The target is a putative lumazine-binding protein from Cytophagales. Its site combines aromatic side chains from a helix and neighbouring strands with loops rich in lysine and serine.

Target sequence: MKKHTRMSPLKFTLLISCCLFSFTNAFSQAYDPEIMLTVKLLFDGMRAGDSTKVRNAFALGAVMMSVPKDPKDSLAVKKSSIDGFVKAVGTPHPDKWDEQIYNVDISCDLPMAIVWAPYKFYLGDKFSHCGVNVFTLIRMSNGWKITSVTDTRRKENCLVSAN

Starting binder, a 68-residue miniprotein: MKKLSKEEAKQLYAAYYPLIQYLEDDEEYKVDTGKFKLIVSKEKNNDNAYIFFLEKDGKKYKAILEVD

Structure prediction before any mutation:
């Protein structure tokens, strides 16, 4: 015998509270997990020397650049070619290109996302440098694609990871 | 000073690309592996040209590599 299900005043009150909860959720927007899959694809491609994976992480016309060592004395940023980077990844080299990120922060204004990713870079097992990667991504018809990467680079004073 | 082959320069470029891709005009990247010493710089006013100085087995080599 099936019991009669009655919607209680408490359940109806929860639906009204869900409107307030939904308003609260609008301020803490859930991020598409596929954003980080694209970032992971880039780093996995670098570790594997897989130029196809690295290419597929980027949009056409994407830019790579780095903050100058002394921005007050520089009139221009240093840019790097995506095509040059992809070719270098796929060219045989003796050491793994191992970029490790931590304390990642994501901000979205769909279809755009920004990823703030502190990093340490290792050439094989040897520490090389650290800094922050800033990725800009756009949700395109074939997934999230990186449209820009800007980094800082230093050999000391790396940001502390949450241990 | 001996000439470093283009193929060897390409191999060094690929091996150290993550460390040299943003070299500034007055900057040198230096490495000493114990087996060789390498200095990489950019040709002045040419963002597509890298200068390699290699010291290996007591001999010194140089190349200029044009890249895309």

The binder meets the site mainly through its first helix and the following loop. Binder Y17 and P18 lie against target aromatics, including W97, while acidic loop residues pair with target K69 and K78. Nothing here is measured: structures and outcomes alike are computational predictions. Each trial makes swaps in the template, meaning the best binder so far.

What's the likely effect of P18F/L19R? Likely a gain in binding. Binder P18 touches target W97 and F121, whereas phenylalanine at this helix position also reaches M46 and F85, plausibly filling a hydrophobic pocket more fully. Binder L19 only grazes the target, but arginine forms a salt bridge with target D95 and rests against L123. The pose also shifts, so credit is hard to divide. Both swaps enter the template.

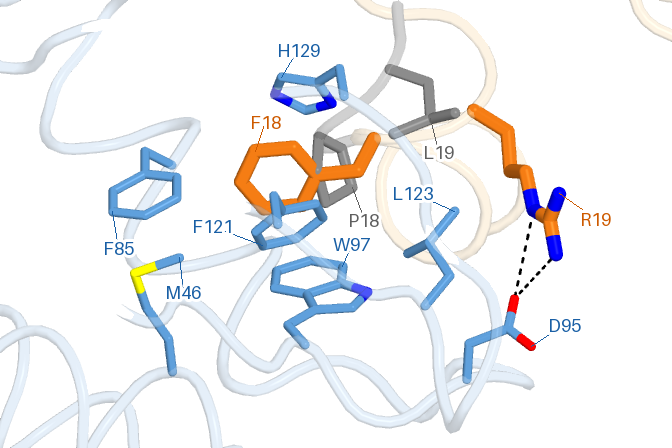
P18F/L19R near target M46, F85, D95, W97, F121 and L123, with old side chains gray, new ones orange and target residues blue. The close-ups each come from a single predicted structure, whose polar contacts are dashed; a bond that most other predictions lack is treated as absent in the text.

Is Y17E/D68R affinity-enhancing, affinity-reducing or neutral? Strongly affinity-reducing, by prediction. Binder Y17 lies against target F85, A88 and W97, and the binder's terminal D68 touches target S81. The variant has no reliable placement, so its contacts cannot be read. Putting a charge among nonpolar side chains is a likely cost, though D68R may contribute. The template stays.

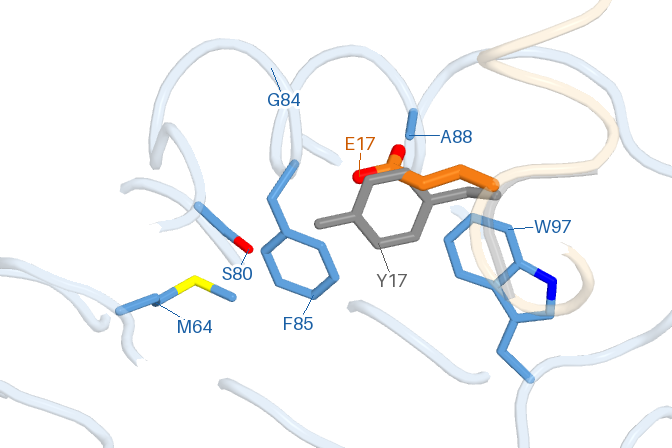
Y17E, laid onto the template's pose, near target F85, A88 and W97.

Is F18P/Q21G harmful or helpful to the complex? It is predicted to be very harmful, and is dropped. Binder F18 contacts target M46, F85, W97 and F121, while binder Q21 only brushes target K78 and S80. No convincing complex emerges for the variant. Proline gives up the aromatic ring, and both proline and glycine tend to weaken helices.

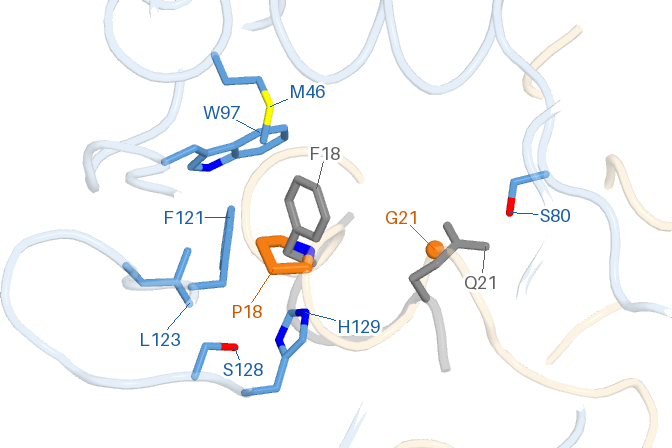
F18P/Q21G near target M46, S80, W97 and F121.

Does F18L/Y22D raise, lower or preserve binding? It lowers predicted binding sharply, so the template stands. Leucine is hydrophobic but offers the target's pocket less surface than binder F18. In the binder loop, aspartate removes the ring that lies against target R153. Its charge might seem to suit arginine, but the model yields no dependable arrangement to support such a pairing.

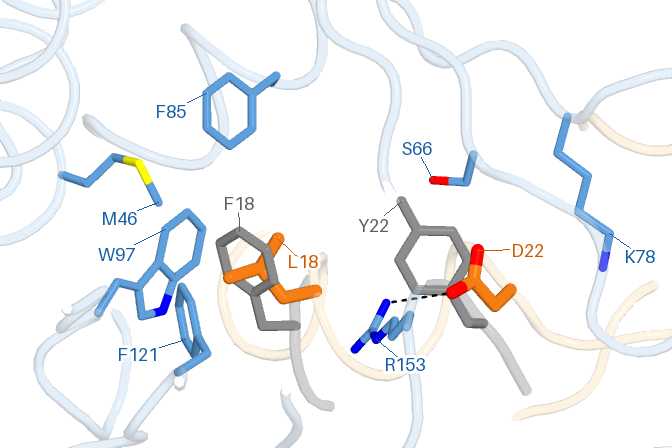
F18L/Y22D near target M46, F85, W97, F121 and R153.

Is A14L/F18W worse at binding than the template? Yes, it is predicted to be far worse, and neither swap is kept. Binder A14 sits against target A88 and T91, one helical turn from the pocket residue F18. With both enlarged, the binder's position becomes uncertain. Crowding at either spot could keep the helix from seating.

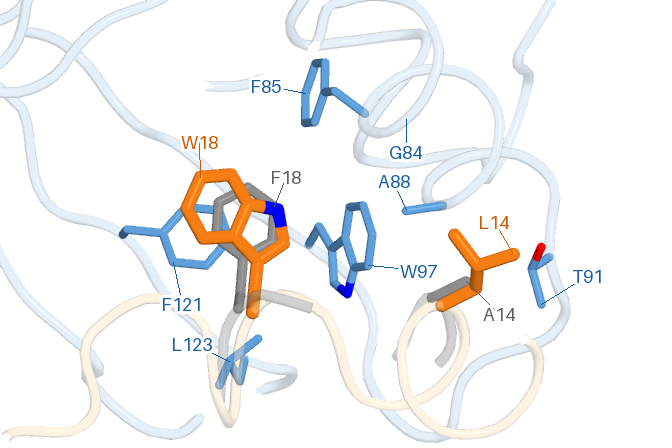
A14L/F18W near target F85, A88, T91, W97 and F121.

If Y16A/R19M is introduced, is binding predicted to drop? Yes, steeply, and the template is unchanged. Binder Y16 leans on target P94, while binder R19 pairs with target D95 and touches L123. The swaps remove a ring and a charge, and the variant finds no clear docking position. Aromatic rings often stack well on proline, so losing Y16 may be part of the cost.

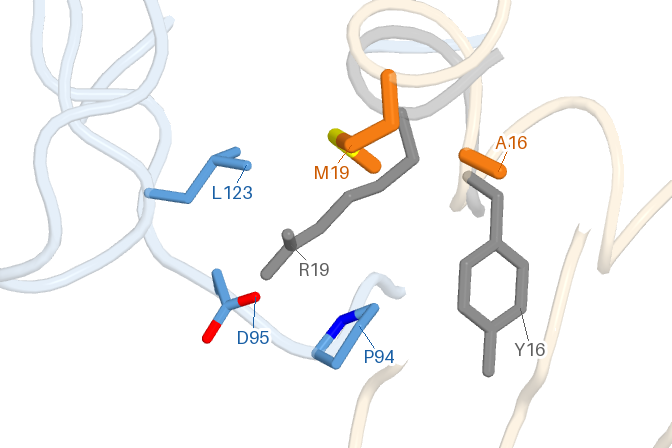
Y16A/R19M near target P94, D95 and L123.

What is A14E/A15L likely to do? It likely causes a large loss in binding, and is set aside. Both binder alanines face the target: A14 meets its A88 and T91, and A15 skims its loop from T91 to P94. The variant cannot be placed with confidence, perhaps because this face of the helix has little room for longer side chains.

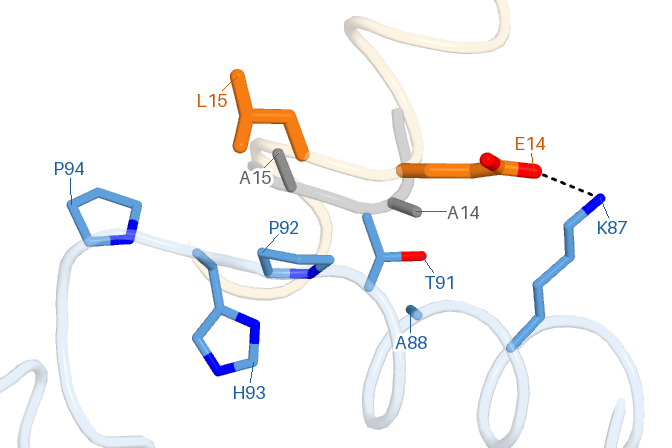
A14E/A15L near target A88, T91, H93 and P94.

Should Q21H/E24Y be classed as affinity-enhancing, affinity-reducing or neutral? Affinity-enhancing, as modelled. Binder Q21 and E24 make only marginal contact. Histidine now lies against target K78 and S80, with a backbone hydrogen bond to K78 and another hydrogen bond to S80. Tyrosine rests on target K69, whose long hydrocarbon stem can suit a ring.

Elsewhere, binder R19 loses its salt bridge to target D95, and binder K42 no longer sits close to the like charge of target K78. The added contacts and reduced repulsion may outweigh the lost bridge. This variant becomes the template.

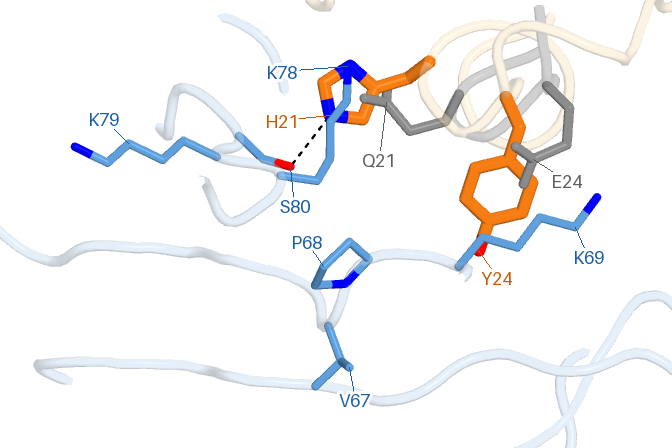
Q21H/E24Y near target K69, K78 and S80.

Does A14V/A15E/Y24F help or harm the complex? The prediction is severe harm, so all three swaps are discarded. In the template, binder A14 touches target A88 and T91, binder A15 touches target H93, and binder Y24 meets target K69. The variant has no trustworthy pose. Since Y24F keeps its ring, crowding at the two alanine positions seems the likelier cause.

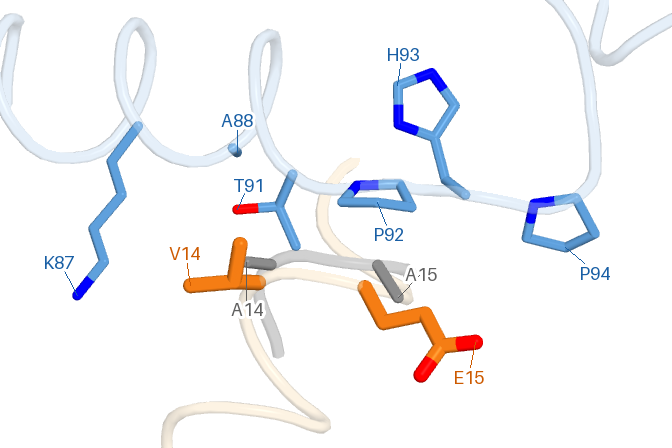
A14V/A15E near target A88, T91 and H93.

Will F18Y/Y24L/D26Q raise, lower or preserve binding? It is expected to lower it greatly, and the template holds. Tyrosine brings a hydroxyl into the nonpolar pocket occupied by binder F18, where it may lack a hydrogen-bond partner. The loop swaps remove both a ring and a salt-bridging charge from beside target K69. With no settled structure for the complex, these costs cannot be separated.

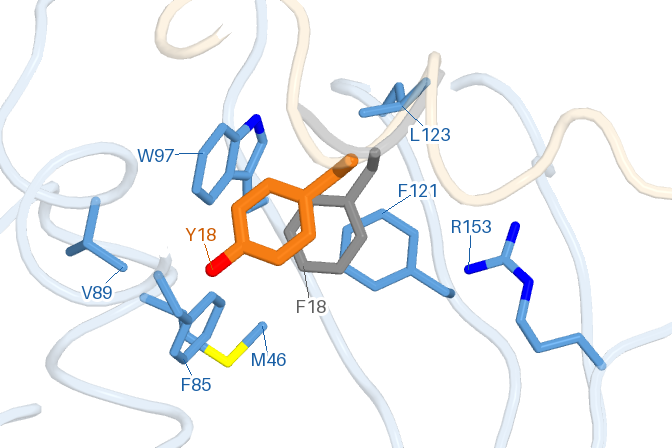
F18Y, laid onto the template's pose, near target M46, F85, W97 and F121.

Does Y16L/H21S bind less well than the template? Yes, much less well in the prediction, and it is not kept. Binder Y16 touches target P94, and binder H21 hydrogen-bonds with target K78 and S80, but neither smaller replacement holds a lasting contact. The binder also shifts, separating its A15 from target H93 and breaking its Y50 hydrogen bond to target K78. Local swaps can thus disturb distant contacts.

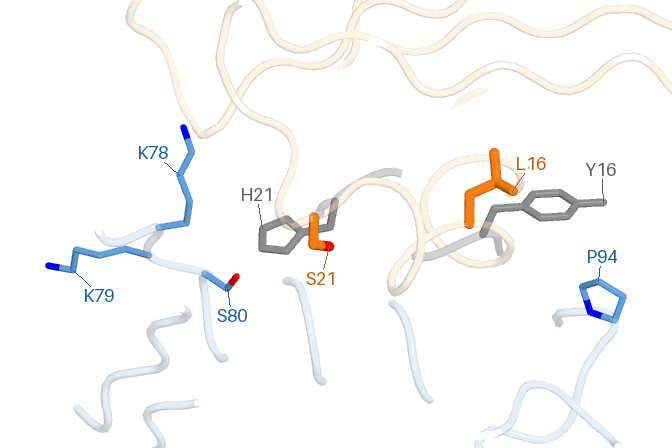
Y16L/H21S near target K78, S80 and P94.

Suppose A15P/F18N is made: does predicted binding fall? Yes, a long way, leaving the template as it is. Proline replaces the alanine beside target H93 and may distort the binder helix. Asparagine puts a small polar amide where binder F18 meets four hydrophobic target residues. Either could explain why no reliable pose appears.

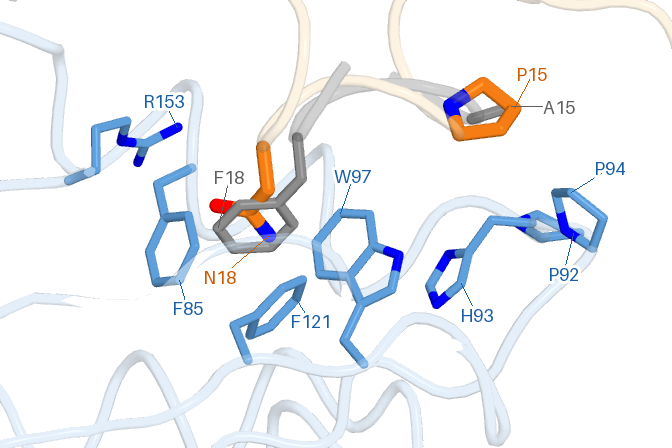
A15P/F18N near target F85, H93, W97 and F121.

What's the likely effect of Y16W/R19K/Y50L? Likely a large loss in binding, so none of these carries forward. Lysine keeps the contact that binder R19 makes with target L123. Tryptophan, though aromatic, fails to keep tyrosine's contact with target P94. Leucine on the binder's third strand cannot replace the Y50 hydrogen bond to target K78. Those two losses are the most visible suspects.

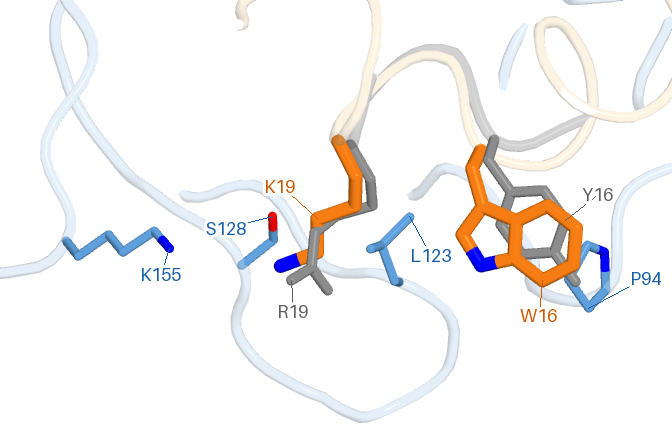
Y16W/R19K near target P94, L123, S128 and K155.

Does Q11D/D26A enhance affinity, reduce it or leave it alone? It markedly reduces computed affinity and is rejected. Binder Q11 hardly reaches target T91, whereas binder D26 forms a salt bridge with target K69. Losing that bridge may matter, but these few contacts do not fully explain why the variant's whole placement becomes uncertain.

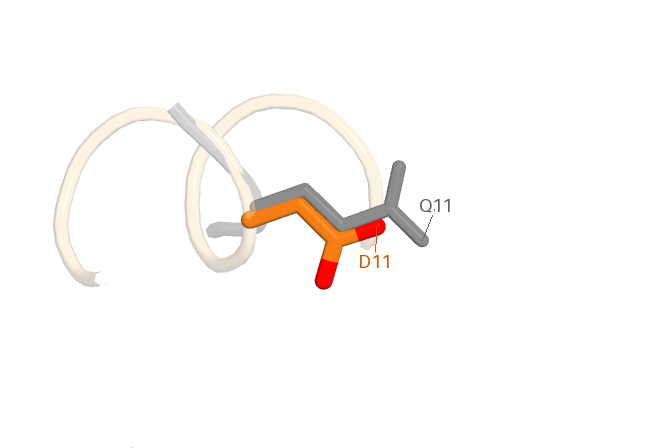
Q11D, with no target residue close enough to be drawn.

Is R19Q/Y24D harmful or helpful? Helpful, according to the prediction, and both swaps join the template. Glutamine touches target L123 as arginine does, and aspartate takes over tyrosine's contact with target K69. The contacts therefore do not explain the gain. A more negative binder may suit this lysine-rich site, although no new salt bridge appears.

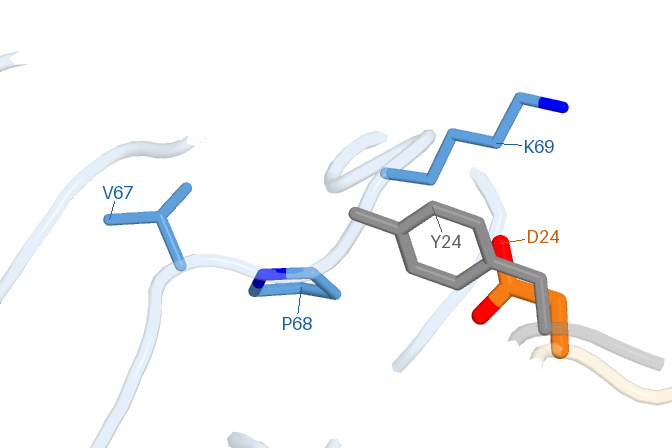
Y24D near target V67, P68 and K69.

Does K10E/A14G/Y22F raise, lower or preserve binding? It raises predicted binding, giving a new template. Binder K10 has no stable partner on the target, while glutamate forms a salt bridge with target K87. Glycine only grazes target A88 and T91, where alanine makes fuller contact, and phenylalanine keeps tyrosine's place against target R153. The new charge pair is an appealing explanation, but no swap is tested alone.

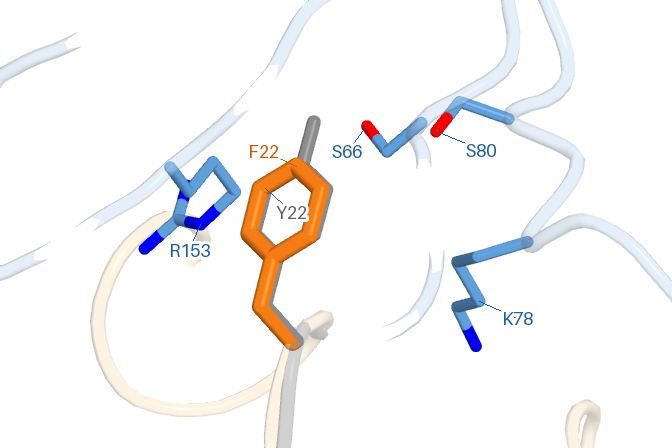
Y22F near target S66, K78, S80 and R153.

Is Q11T/F18L a worse binder than the template? Yes, far worse as computed, so it is left behind. Binder position 11 scarcely touches target T91 either way. Leucine at 18 keeps target W97 and F121 but loses M46 and F85, which suggests an underfilled pocket. A new contact between binder F22 and target S66 does not compensate.

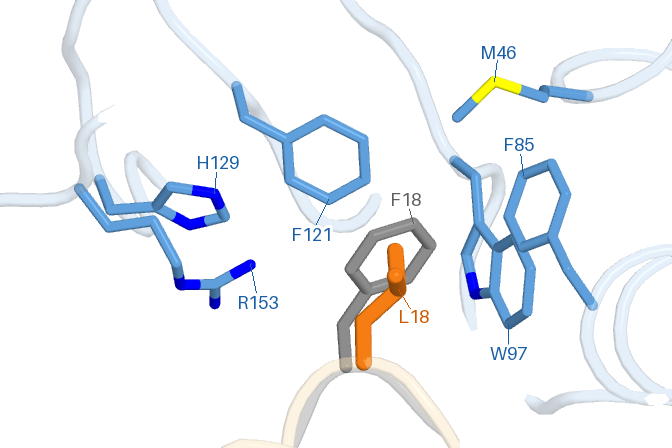
F18L near target M46, F85, W97 and F121.

With Y17F/E27D in place, is binding predicted to drop? Yes, heavily, and the template is retained. Phenylalanine keeps tyrosine's contacts with target F85, A88 and W97, and binder F22 gains one with target S66. Shortening binder E27 removes only a faint touch on target K69. The tyrosine hydroxyl may matter, but the contacts leave so large a loss unexplained.

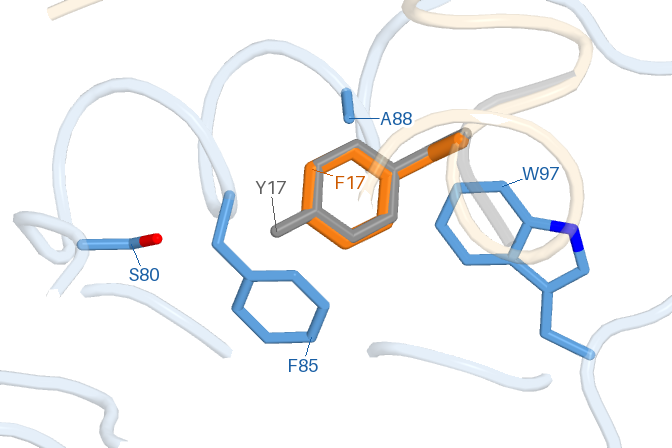
Y17F near target S80, F85, A88 and W97.

What is Y16H/F22Y likely to do? It likely weakens binding, and is not adopted. Histidine barely reaches target P94, on which binder Y16 rests. Tyrosine at 22 keeps target R153 and adds K78. Because earlier templates accommodate Y22, the diminished proline contact is a plausible cause, though either swap could contribute.

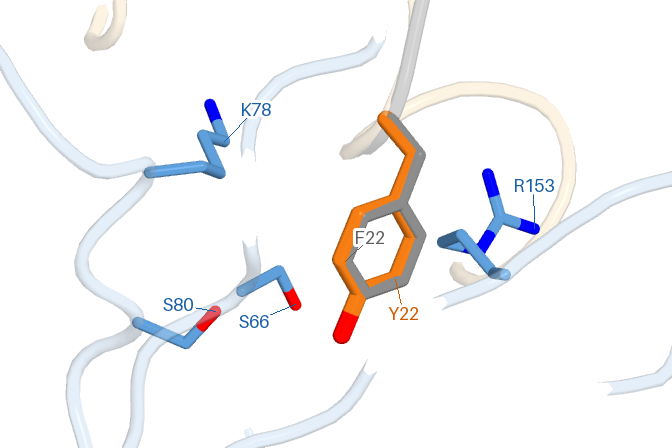
F22Y near target S66, K78, S80 and R153.

The best design overall is the template produced by the K10E/A14G/Y22F trial. Relative to the start it carries K10E/A14G/P18F/L19Q/Q21H/Y22F/E24D, and it is predicted to bind far better, with a confidently modelled interface.

Final sequence: MKKLSKEEAEQLYGAYYFQIHFLDDDEEYKVDTGKFKLIVSKEKNNDNAYIFFLEKDGKKYKAILEVD

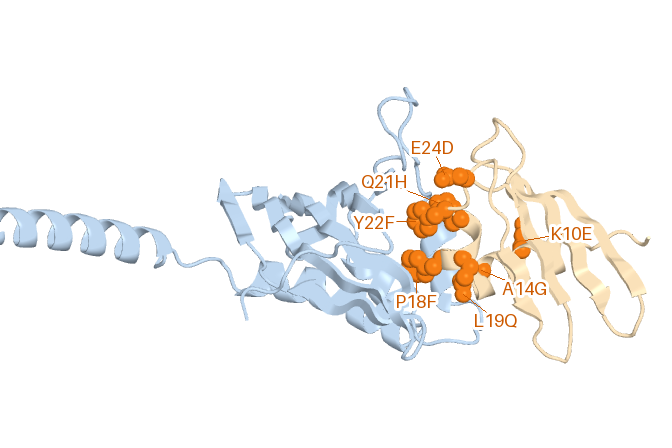
The final complex, with the target pale blue, the binder pale orange and side chains that differ from the start shown as orange spheres.

The predictions favor a binder helix built around two aromatics: Y17 against target F85, A88 and W97, and F18 in the pocket of target M46, F85, W97 and F121. They favor small residues at binder positions 14 and 15, where the helix passes target A88, T91 and H93, and tyrosine at 16 against target P94. Binder Q19 covers target L123 without needing a charge.

Around this core, the favored design engages the target's basic residues. Binder E10 pairs with target K87, binder H21 hydrogen-bonds with target K78 and S80, binder F22 lays a ring on target R153, and an acidic binder loop including D24 meets target K69. Binder Y50 and the D47 backbone add hydrogen bonds to target K78.

The predictions disfavor variants that make binder position 18 smaller, larger or more polar, enlarge 14 or 15, replace Y16 or Y17, or remove polar partners of target K69 and K78. Since every trial combines swaps, each single-position preference remains an inference, best supported for phenylalanine at 18.